# Designing a minibinder for a Nocardiaceae YbaB/EbfC family DNA-binding protein

Target sequence: MRIGRNSGAIVDYLDQWNDEQRRAAAEWRSKNEALQHSLAQIAVRTASRNGELSATVDGHGNVTDLRLTPQALRLGEVQLRRLLLDAIQNAQSDARRQAAAAARPYTDDPANADAMTFIRKILDGDAPSL

Starting binder sequence: SKEEVKVLKKIGKEGIDFVKKALSKPSGKSHLIALVLGLSEKEIKKLLKKLAVIVKNSDSEADLKEVIKTGNFIAEQLKN

Predicted complex (target, then binder):
């Protein structure tokens, strides 16, 4: 082993390098903690047309509340499932729109732009862009 | 070097596997990554597939390091 490192030393060196890269990524993530809080504060509530039930969804897409009335419970299984899924899906669509608006300043952040250069290169093609 | 490429492939595979596992959970985390990156969820799935191909097939230390940095970037956003 004249010029390189033995296998154990190479592992240690590259693991240290990787830990440094993780720390840089973690510093970027801490800048986004405000975004994560904002997403959790988004609360989109969508009710069924006649008010039988409602669902609430946060900016992460999580269902955070379901409210049912006696009218909802009398719908029977098939209609109850349909109205509940519709309410959840509509609330999630709305929450996605609000989340995208909240995220826009963070997607424009210079630190994100560095990571995106490589990502775009990979997604746009494996060969020259023609 | 040849030894460095082998170690980088191991690190890259572990990082990609972590991200894939974290994104398979029934949570909003794939949505969060899509928002931060400005990508669709379909594009994120495509990205992970392409990164895995690079880890498997590339002998470029530079390419492997870029894959690892990308995986770390995504992984750090998925941590609690």

All structures and outcomes here are a structural model's predictions, plausible but unverified by measurement.

## Trial 1: L37G and E76N

Q: Binder Leu37, in helix 2, rests against target Met116 and Ile119. Binder Glu76, in helix 4, touches target Ala25 and Ala26, and its backbone hydrogen-bonds to Arg29. What do L37G and E76N do?

A: The result is a far poorer predicted binder, with no reliable placement on the target. Glycine removes a hydrophobic side chain, and both new residues favor helices less, so either could be responsible. The starting sequence remains the working design.

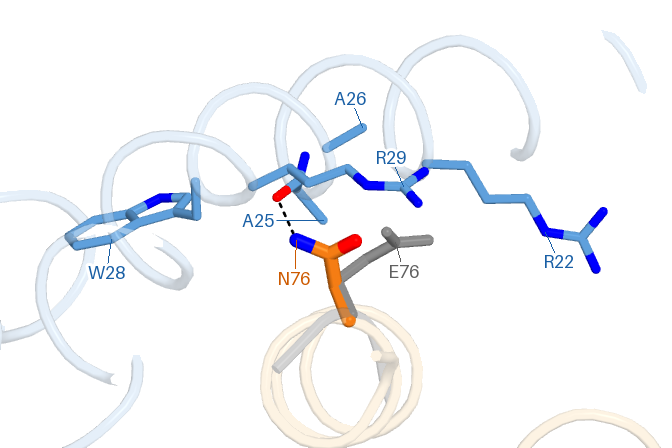
E76N near target Ala25, Ala26 and Arg29, with the old side chain gray, the new one orange and target residues blue. The close-ups each come from a single predicted structure, whose polar contacts are dashed; only those that persist from model to model count as bonds in the text.

## Trial 2: F73L

Q: In helix 4, binder Phe73 contacts target Trp28, Asn112 and Ala115. How does the smaller leucine of F73L fare?

A: It gives a better predicted binder and joins the working design. Leu73 keeps only the Trp28 contact, and binder Leu37 loses target Ile119. These losses do not explain the gain, though leucine may fit more easily than a rigid ring.

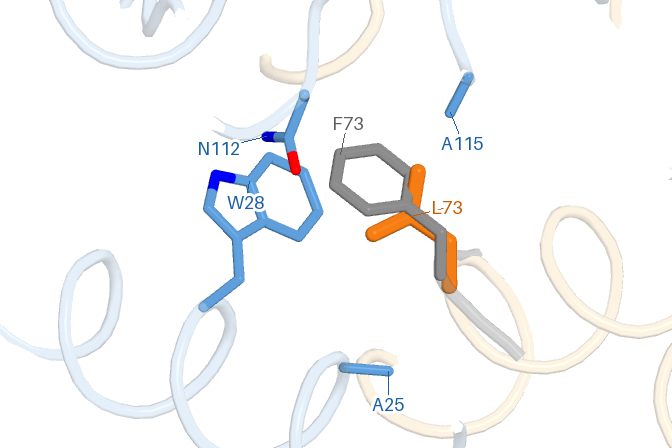
F73L with target Ala25, Trp28, Asn112 and Ala115.

## Trial 3: H31Y and Q77L

Q: Binder His31, in helix 2, touches target His60 in a loop, while binder Gln77, in helix 4, lies against target Trp28 and Arg29. What follows from H31Y with Q77L?

A: This pair makes a poorer predicted binder and is dropped. Tyr31 keeps His60 and hydrogen-bonds to the backbone of target Gly59. Leu77 keeps Trp28 but trades Arg29 for Asn32. A nonpolar side chain may suit those polar neighbors less, although the two effects cannot be separated.

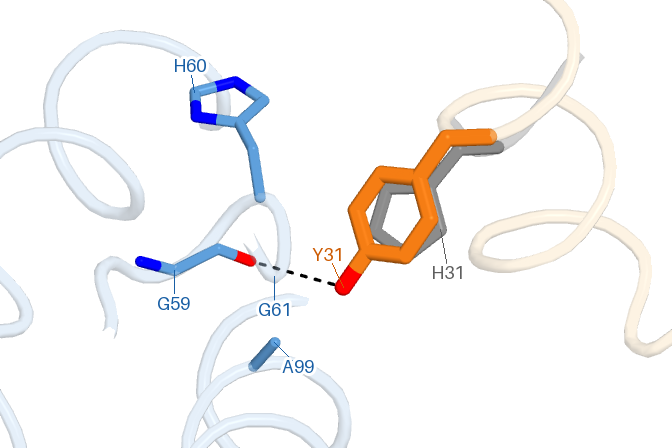
H31Y with target Gly59, His60, Gly61 and Ala99.

## Trial 4: L32R and K46E

Q: Binder Leu32, in helix 2, meets target Gln36. Binder Lys46, in helix 3, touches target Leu123 and hydrogen-bonds to its backbone. Do the charge changes of L32R and K46E matter?

A: Predicted binding is about the same, and neither is kept. Arg32 still meets Gln36 but sits near the like-charged target Arg29, and Glu46 touches Leu123 without the hydrogen bond. New contacts, from binder Val36 to target Asn32 and binder Lys50 to the target Ile122 backbone, may compensate.

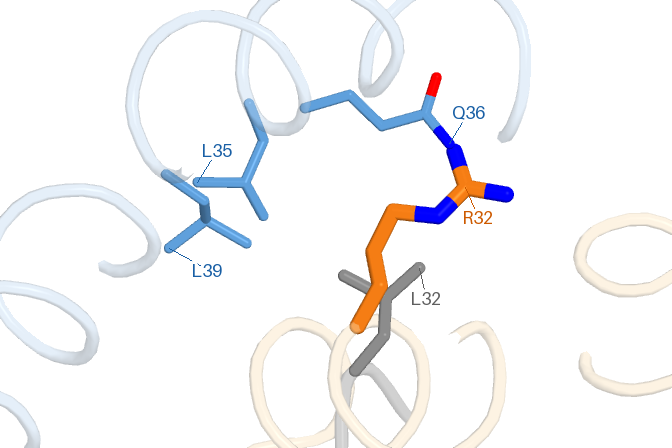
L32R with target Leu35, Gln36 and Leu39.

## Trial 5: K65V and E76D

Q: In helix 4, binder Lys65 lies along target Trp17, and binder Glu76 meets target Ala25, Ala26 and Arg29. What happens with K65V and E76D?

A: A far poorer predicted binder emerges, with no dependable bound arrangement, so the working design stands. Both replacements are shorter and less suited to a helix, and either might unsettle this stretch.

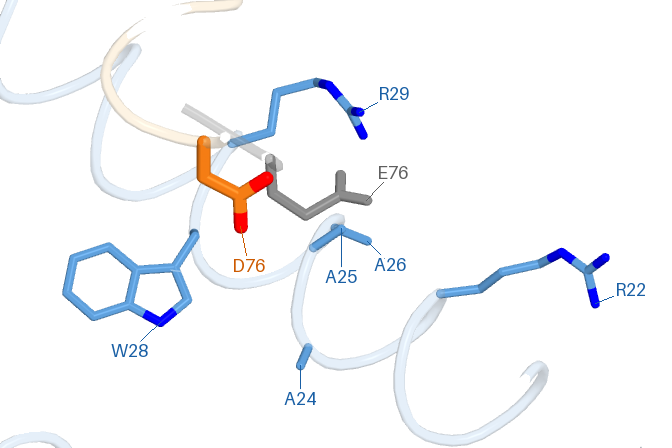
E76D with target Arg22, Ala25, Ala26 and Arg29.

## Trial 6: E66M and T70I

Q: Also in helix 4, binder Glu66 touches target Phe118 and binder Thr70 touches target Ile119. What comes of making both nonpolar with E66M and T70I?

A: The design is a better predicted binder, and both substitutions carry forward. Met66 reaches target Asp114, Ala115 and Phe118, while Ile70 covers Phe118 and Ile119. Binder Leu51 gains target Ile122, and binder Ile54 and Asp63 gain Phe118, although binder Lys69 leaves target Trp17 and Gln21. Fuller burial of this hydrophobic patch probably explains the pair's advantage.

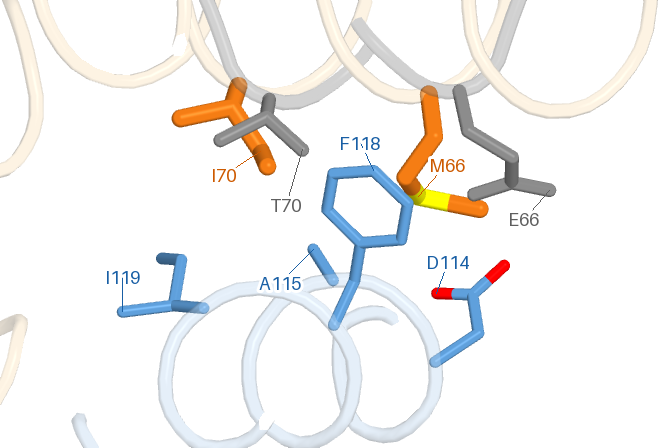
E66M and T70I with target Asp114, Ala115, Phe118 and Ile119.

## Trial 7: H31Y and L32R

Q: Binder His31 now hydrogen-bonds to target His60, and binder Leu32 touches target Leu35 and Gln36. How do H31Y and L32R behave together in helix 2?

A: They yield a better predicted binder, which becomes the working design. Tyr31 hydrogen-bonds to the target Gly59 backbone and nestles against Gly59, His60 and Arg96. Arg32 hydrogen-bonds to target Gln36. Both seem to suit this partly polar surface. Neither helped overall in its earlier pairing, so the accompanying residues evidently matter.

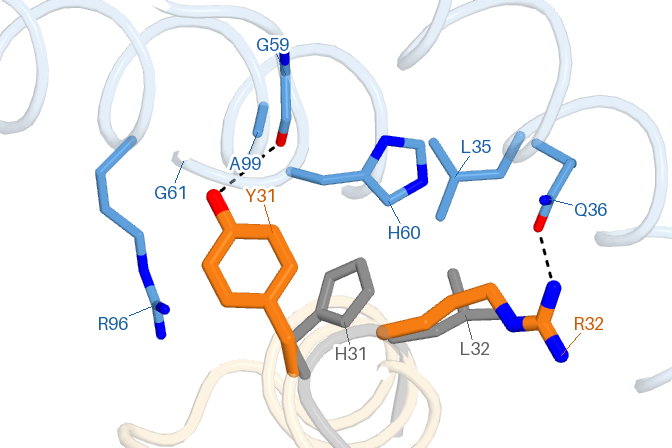
H31Y and L32R with target Gln36, Gly59, His60 and Arg96.

## Trial 8: I11H and Q77Y

Q: Binder Ile11, in helix 1, contacts target Leu14 and Asn18. Binder Gln77 touches target Trp28 and Arg29 and now hydrogen-bonds to Asn32. What do the rings of I11H and Q77Y bring?

A: The variant is a far poorer predicted binder and is discarded. His11 hydrogen-bonds to target Asp15 and Asn18 but abandons Leu14. Tyr77 keeps the same neighbors without the Asn32 hydrogen bond. The new polar bonds, which compete with water, may not repay these losses.

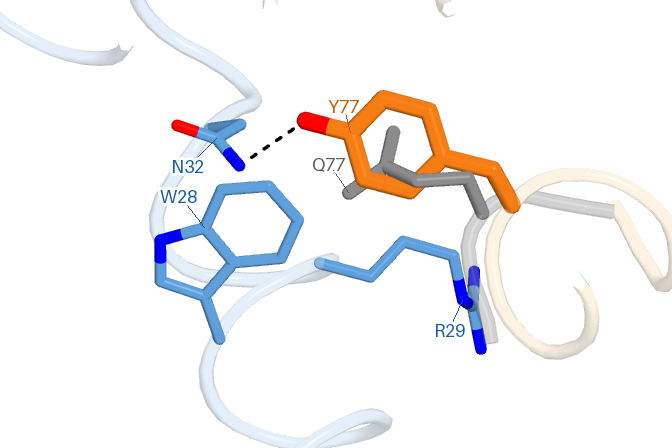
Q77Y with target Trp28, Arg29 and Asn32.

## Trial 9: V36N and E43W

Q: Binder Val36, in helix 2, sits against target Trp28 and Asn32, its backbone hydrogen-bonded to Thr107. Binder Glu43, in helix 3, touches target Leu123. What is the effect of V36N with E43W?

A: Together they produce a poorer predicted binder, and neither stays. Asn36 retains only Trp28, and Trp43 merely grazes Leu123. Binder Lys46 loses its hydrogen bond to the target Leu123 backbone, and binder Lys69 its salt bridge to target Asp114. Asparagine may fit valine's site badly, while tryptophan's bulk appears to go unused.

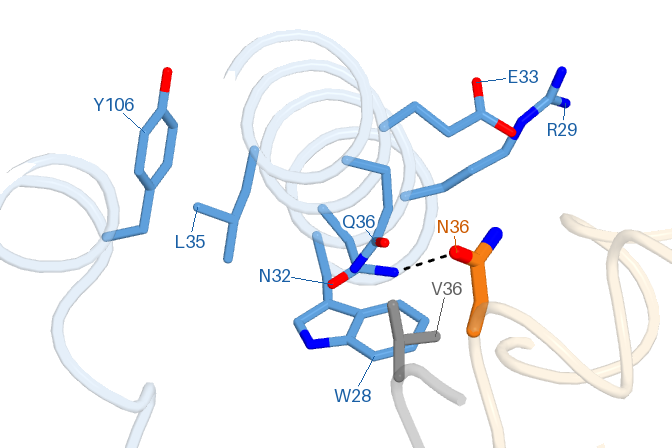
V36N with target Trp28, Arg29, Asn32 and Tyr106.

## Trial 10: E4D and N72G

Q: Binder Glu4, in helix 1, leans on target Leu14. Binder Asn72, in helix 4, hydrogen-bonds to target Asn18 and touches Arg22. How does trimming both with E4D and N72G turn out?

A: The trimmed design is a far poorer predicted binder and is set aside. Neither new residue holds a lasting target contact, and binder Leu8 also slips off target Leu14. Lost reach is a likely cause, and glycine may additionally loosen helix 4.

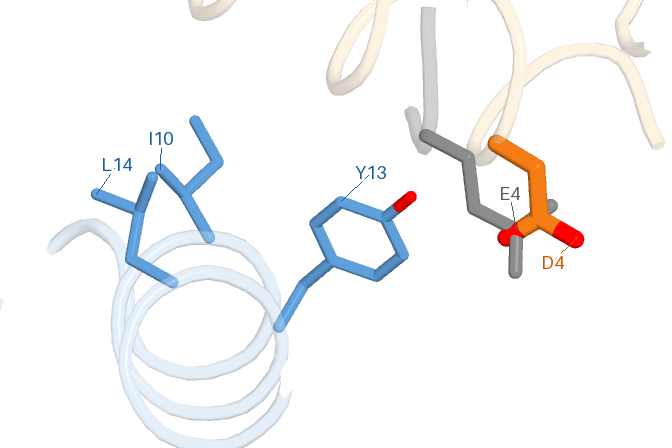
E4D with target Ile10, Tyr13 and Leu14.

## Trial 11: Y31E and L73F

Q: Binder Tyr31 engages target Gly59, His60 and Arg96, while binder Leu73 now touches target Ala25, Trp28 and Asn112. Where do Y31E and L73F lead?

A: They lead to a far poorer predicted binder, leaving the working design unchanged. Glu31 only brushes His60, losing the Gly59 hydrogen bond, and binder Arg32 sits near the like-charged target Arg29. Phe73 keeps leucine's partners, but leucine was preferred when compared alone in trial 2, so both substitutions may contribute.

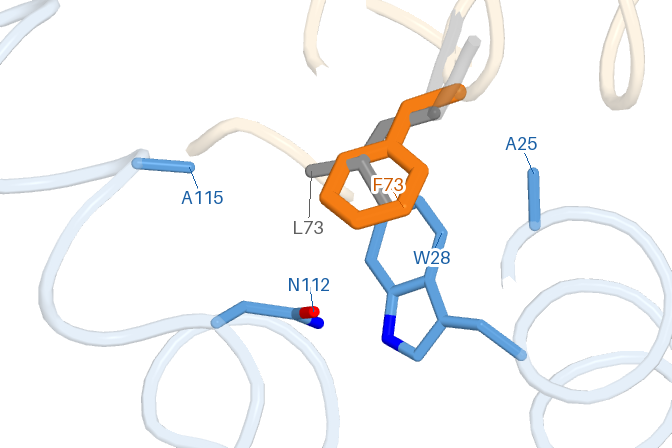
L73F with target Ala25, Trp28, Asn112 and Ala115.

## Trial 12: E4L and L35A

Q: Binder Glu4 touches target Leu14. Binder Leu35, in helix 2, sits among target Leu39, Arg96, Ala99 and Ala100, with a backbone hydrogen bond to Thr107. What do E4L and L35A change?

A: The outcome is a poorer predicted binder, which is not retained. Leu4 makes only glancing contact with target Ile10 and Leu14. Ala35 keeps Ala99 and the backbone bond but loses the rest, and binder Tyr31 loses its hydrogen bond to target Gly59. Alanine probably leaves the pocket underfilled, though Leu4 may share the cost.

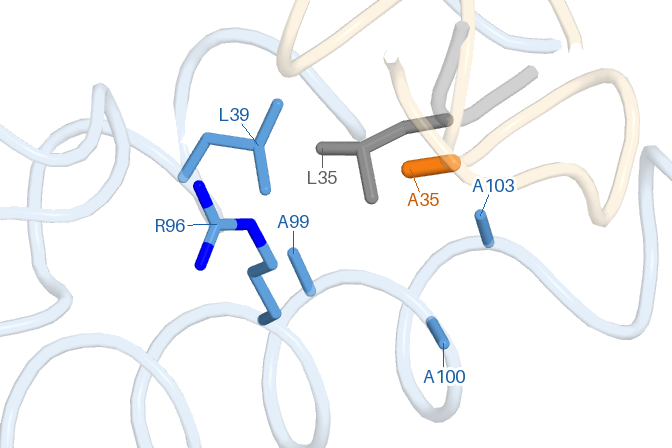
L35A with target Leu39, Arg96, Ala99 and Ala100.

## Trial 13: L35E

Q: Binder Leu35 has target Arg96 nearby, along with Leu39, Ala99 and Ala100. How does the negative charge of L35E fare there?

A: Glutamate makes a poorer predicted binder, so leucine stays. Glu35 finds no stable target contact, and hydrogen bonds from binder Tyr31 to target Gly59 and binder Val36 to target Thr107 disappear. As the alanine variant also suggests, this mostly nonpolar pocket seems to need a sizeable hydrophobic side chain.

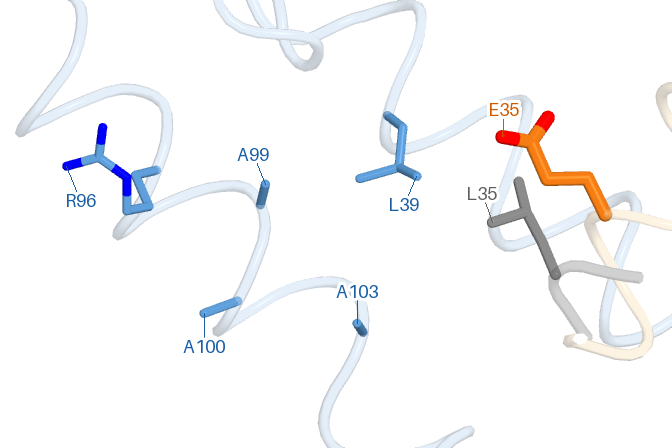
L35E with target Leu39, Arg96, Ala99 and Ala100.

## Trial 14: Q77W

Q: Binder Gln77 lies against target Trp28 and Arg29 and hydrogen-bonds to Asn32. What does the large ring of Q77W do?

A: With tryptophan the design is a poorer predicted binder, and glutamine remains. Trp77 touches target Trp28, Asn32 and Leu35 but gives up Arg29 and the hydrogen bond. The leucine and tyrosine variants also fell behind, albeit with other substitutions present, suggesting that a slim, polar side chain suits this site.

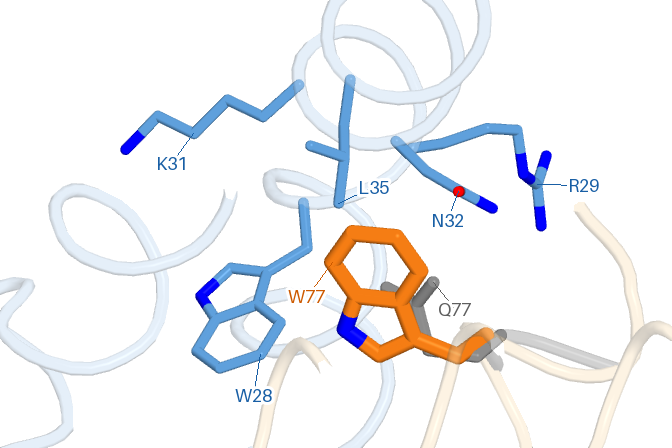
Q77W with target Trp28, Arg29, Asn32 and Leu35.

## Trial 15: K46R

Q: Binder Lys46 touches target Leu123 and hydrogen-bonds to its backbone. Does K46R, which preserves the charge, make a difference?

A: The variant is an about equally good predicted binder and is not adopted. Arg46 keeps both interactions and adds a salt bridge to target Asp126. That bridge may be too exposed to water to contribute much.

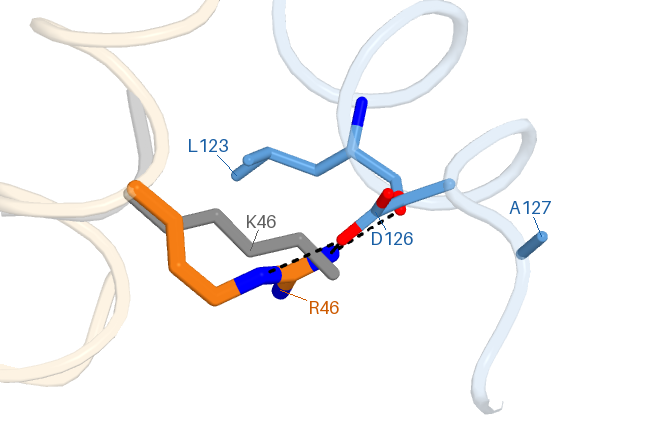
K46R with target Leu123, Asp126 and Ala127.

## Trial 16: I70K and E76Q

Q: Binder Ile70 covers target Phe118 and Ile119, and binder Glu76 meets target Ala25, Ala26 and Arg29. What results from I70K with E76Q?

A: This far poorer predicted binder has no trustworthy docked position and is dropped. Lysine would put a charge against a hydrophobic patch, which is likely costly. However, asparagine, aspartate and glutamine at binder position 76 all accompany this same collapse, so Glu76 may matter too, although it is never replaced alone.

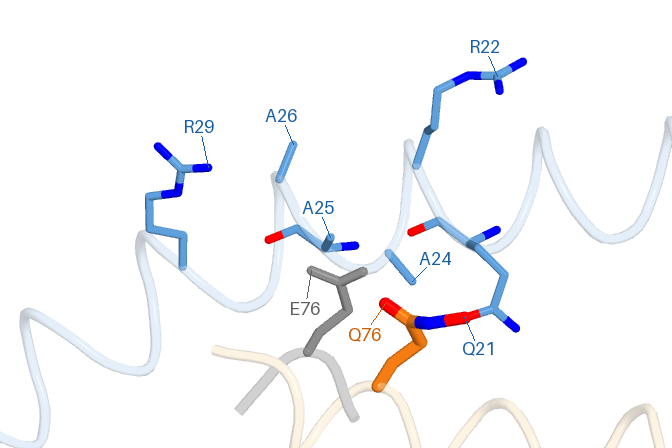
E76Q with target Arg22, Ala25, Ala26 and Arg29.

## Trial 17: K46F

Q: K46F swaps binder Lys46, which touches and hydrogen-bonds to target Leu123, for an uncharged ring. How does the design respond?

A: It is neither a better nor a poorer predicted binder to any clear degree, so lysine stays. Phe46 touches Leu123 without the hydrogen bond, and binder Tyr31 loses target Arg96. With glutamate and arginine also tolerated, position 46 appears to contribute little.

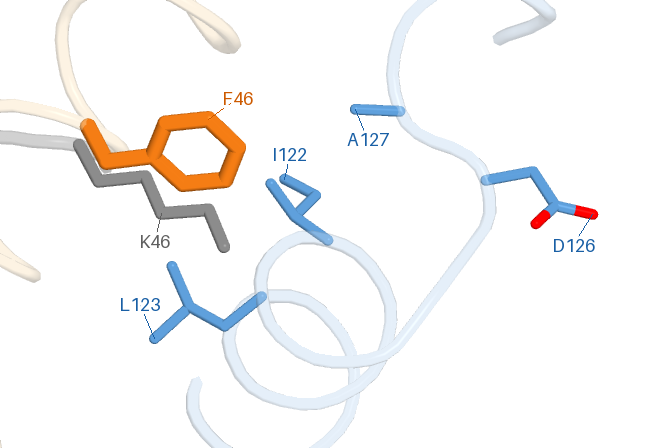
K46F with target Ile122, Leu123 and Asp126.

## Trial 18: E3Q

Q: Binder Glu3, early in helix 1, rests against target Ile10. What does removing its charge with E3Q do?

A: Predicted binding is essentially unchanged, and Glu3 is retained. Gln3 makes the same contact, which probably depends on the side chain's carbon stem more than its charge.

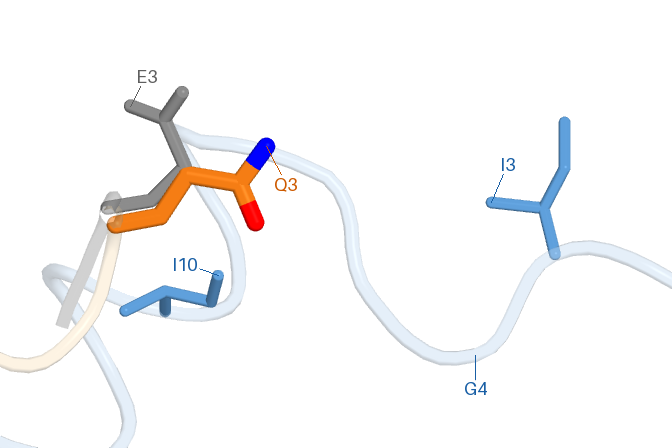
E3Q with target Ile3, Gly4 and Ile10.

## The resulting design

The best design comes from trial 7 and carries H31Y, L32R, E66M, T70I and F73L. It is a far better predicted binder than the starting sequence, with a confidently modelled interface.

Final binder sequence: SKEEVKVLKKIGKEGIDFVKKALSKPSGKSYRIALVLGLSEKEIKKLLKKLAVIVKNSDSEADLKMVIKIGNLIAEQLKN

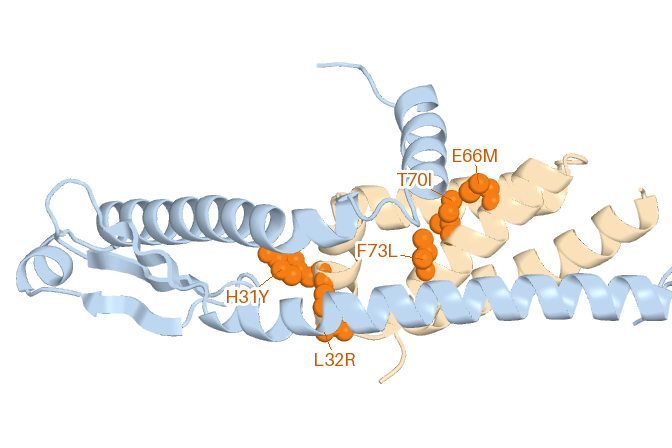
The whole final complex, with the target pale blue, the binder pale orange and side chains that differ from the start as orange spheres.

## What this target wants

The predictions favor hydrophobic side chains at binder positions 66 and 70, methionine and isoleucine as a pair, over target Ala115, Phe118 and Ile119. They also favor binder Leu35 in the pocket by target Leu39, Ala99 and Ala100, and leucine over phenylalanine at binder position 73, beside target Trp28.

On the more polar surfaces, they favor binder Tyr31 and Arg32 together, hydrogen-bonding to target Gly59 and Gln36, and binder Gln77 beside target Asn32. Evidence from paired substitutions, which is less certain, supports keeping binder Glu4, Ile11, Val36, Leu37, Asn72 and Glu76. Binder position 46 tolerates varied chemistry, and position 3 accepts glutamine.

The predictions argue against charges at the hydrophobic sites, bulky rings at binder position 77, and glycine or shortened side chains where the binder's helices meet the target. They also give little reason to chase an extra salt bridge or hydrogen bond, especially at the expense of hydrophobic contact.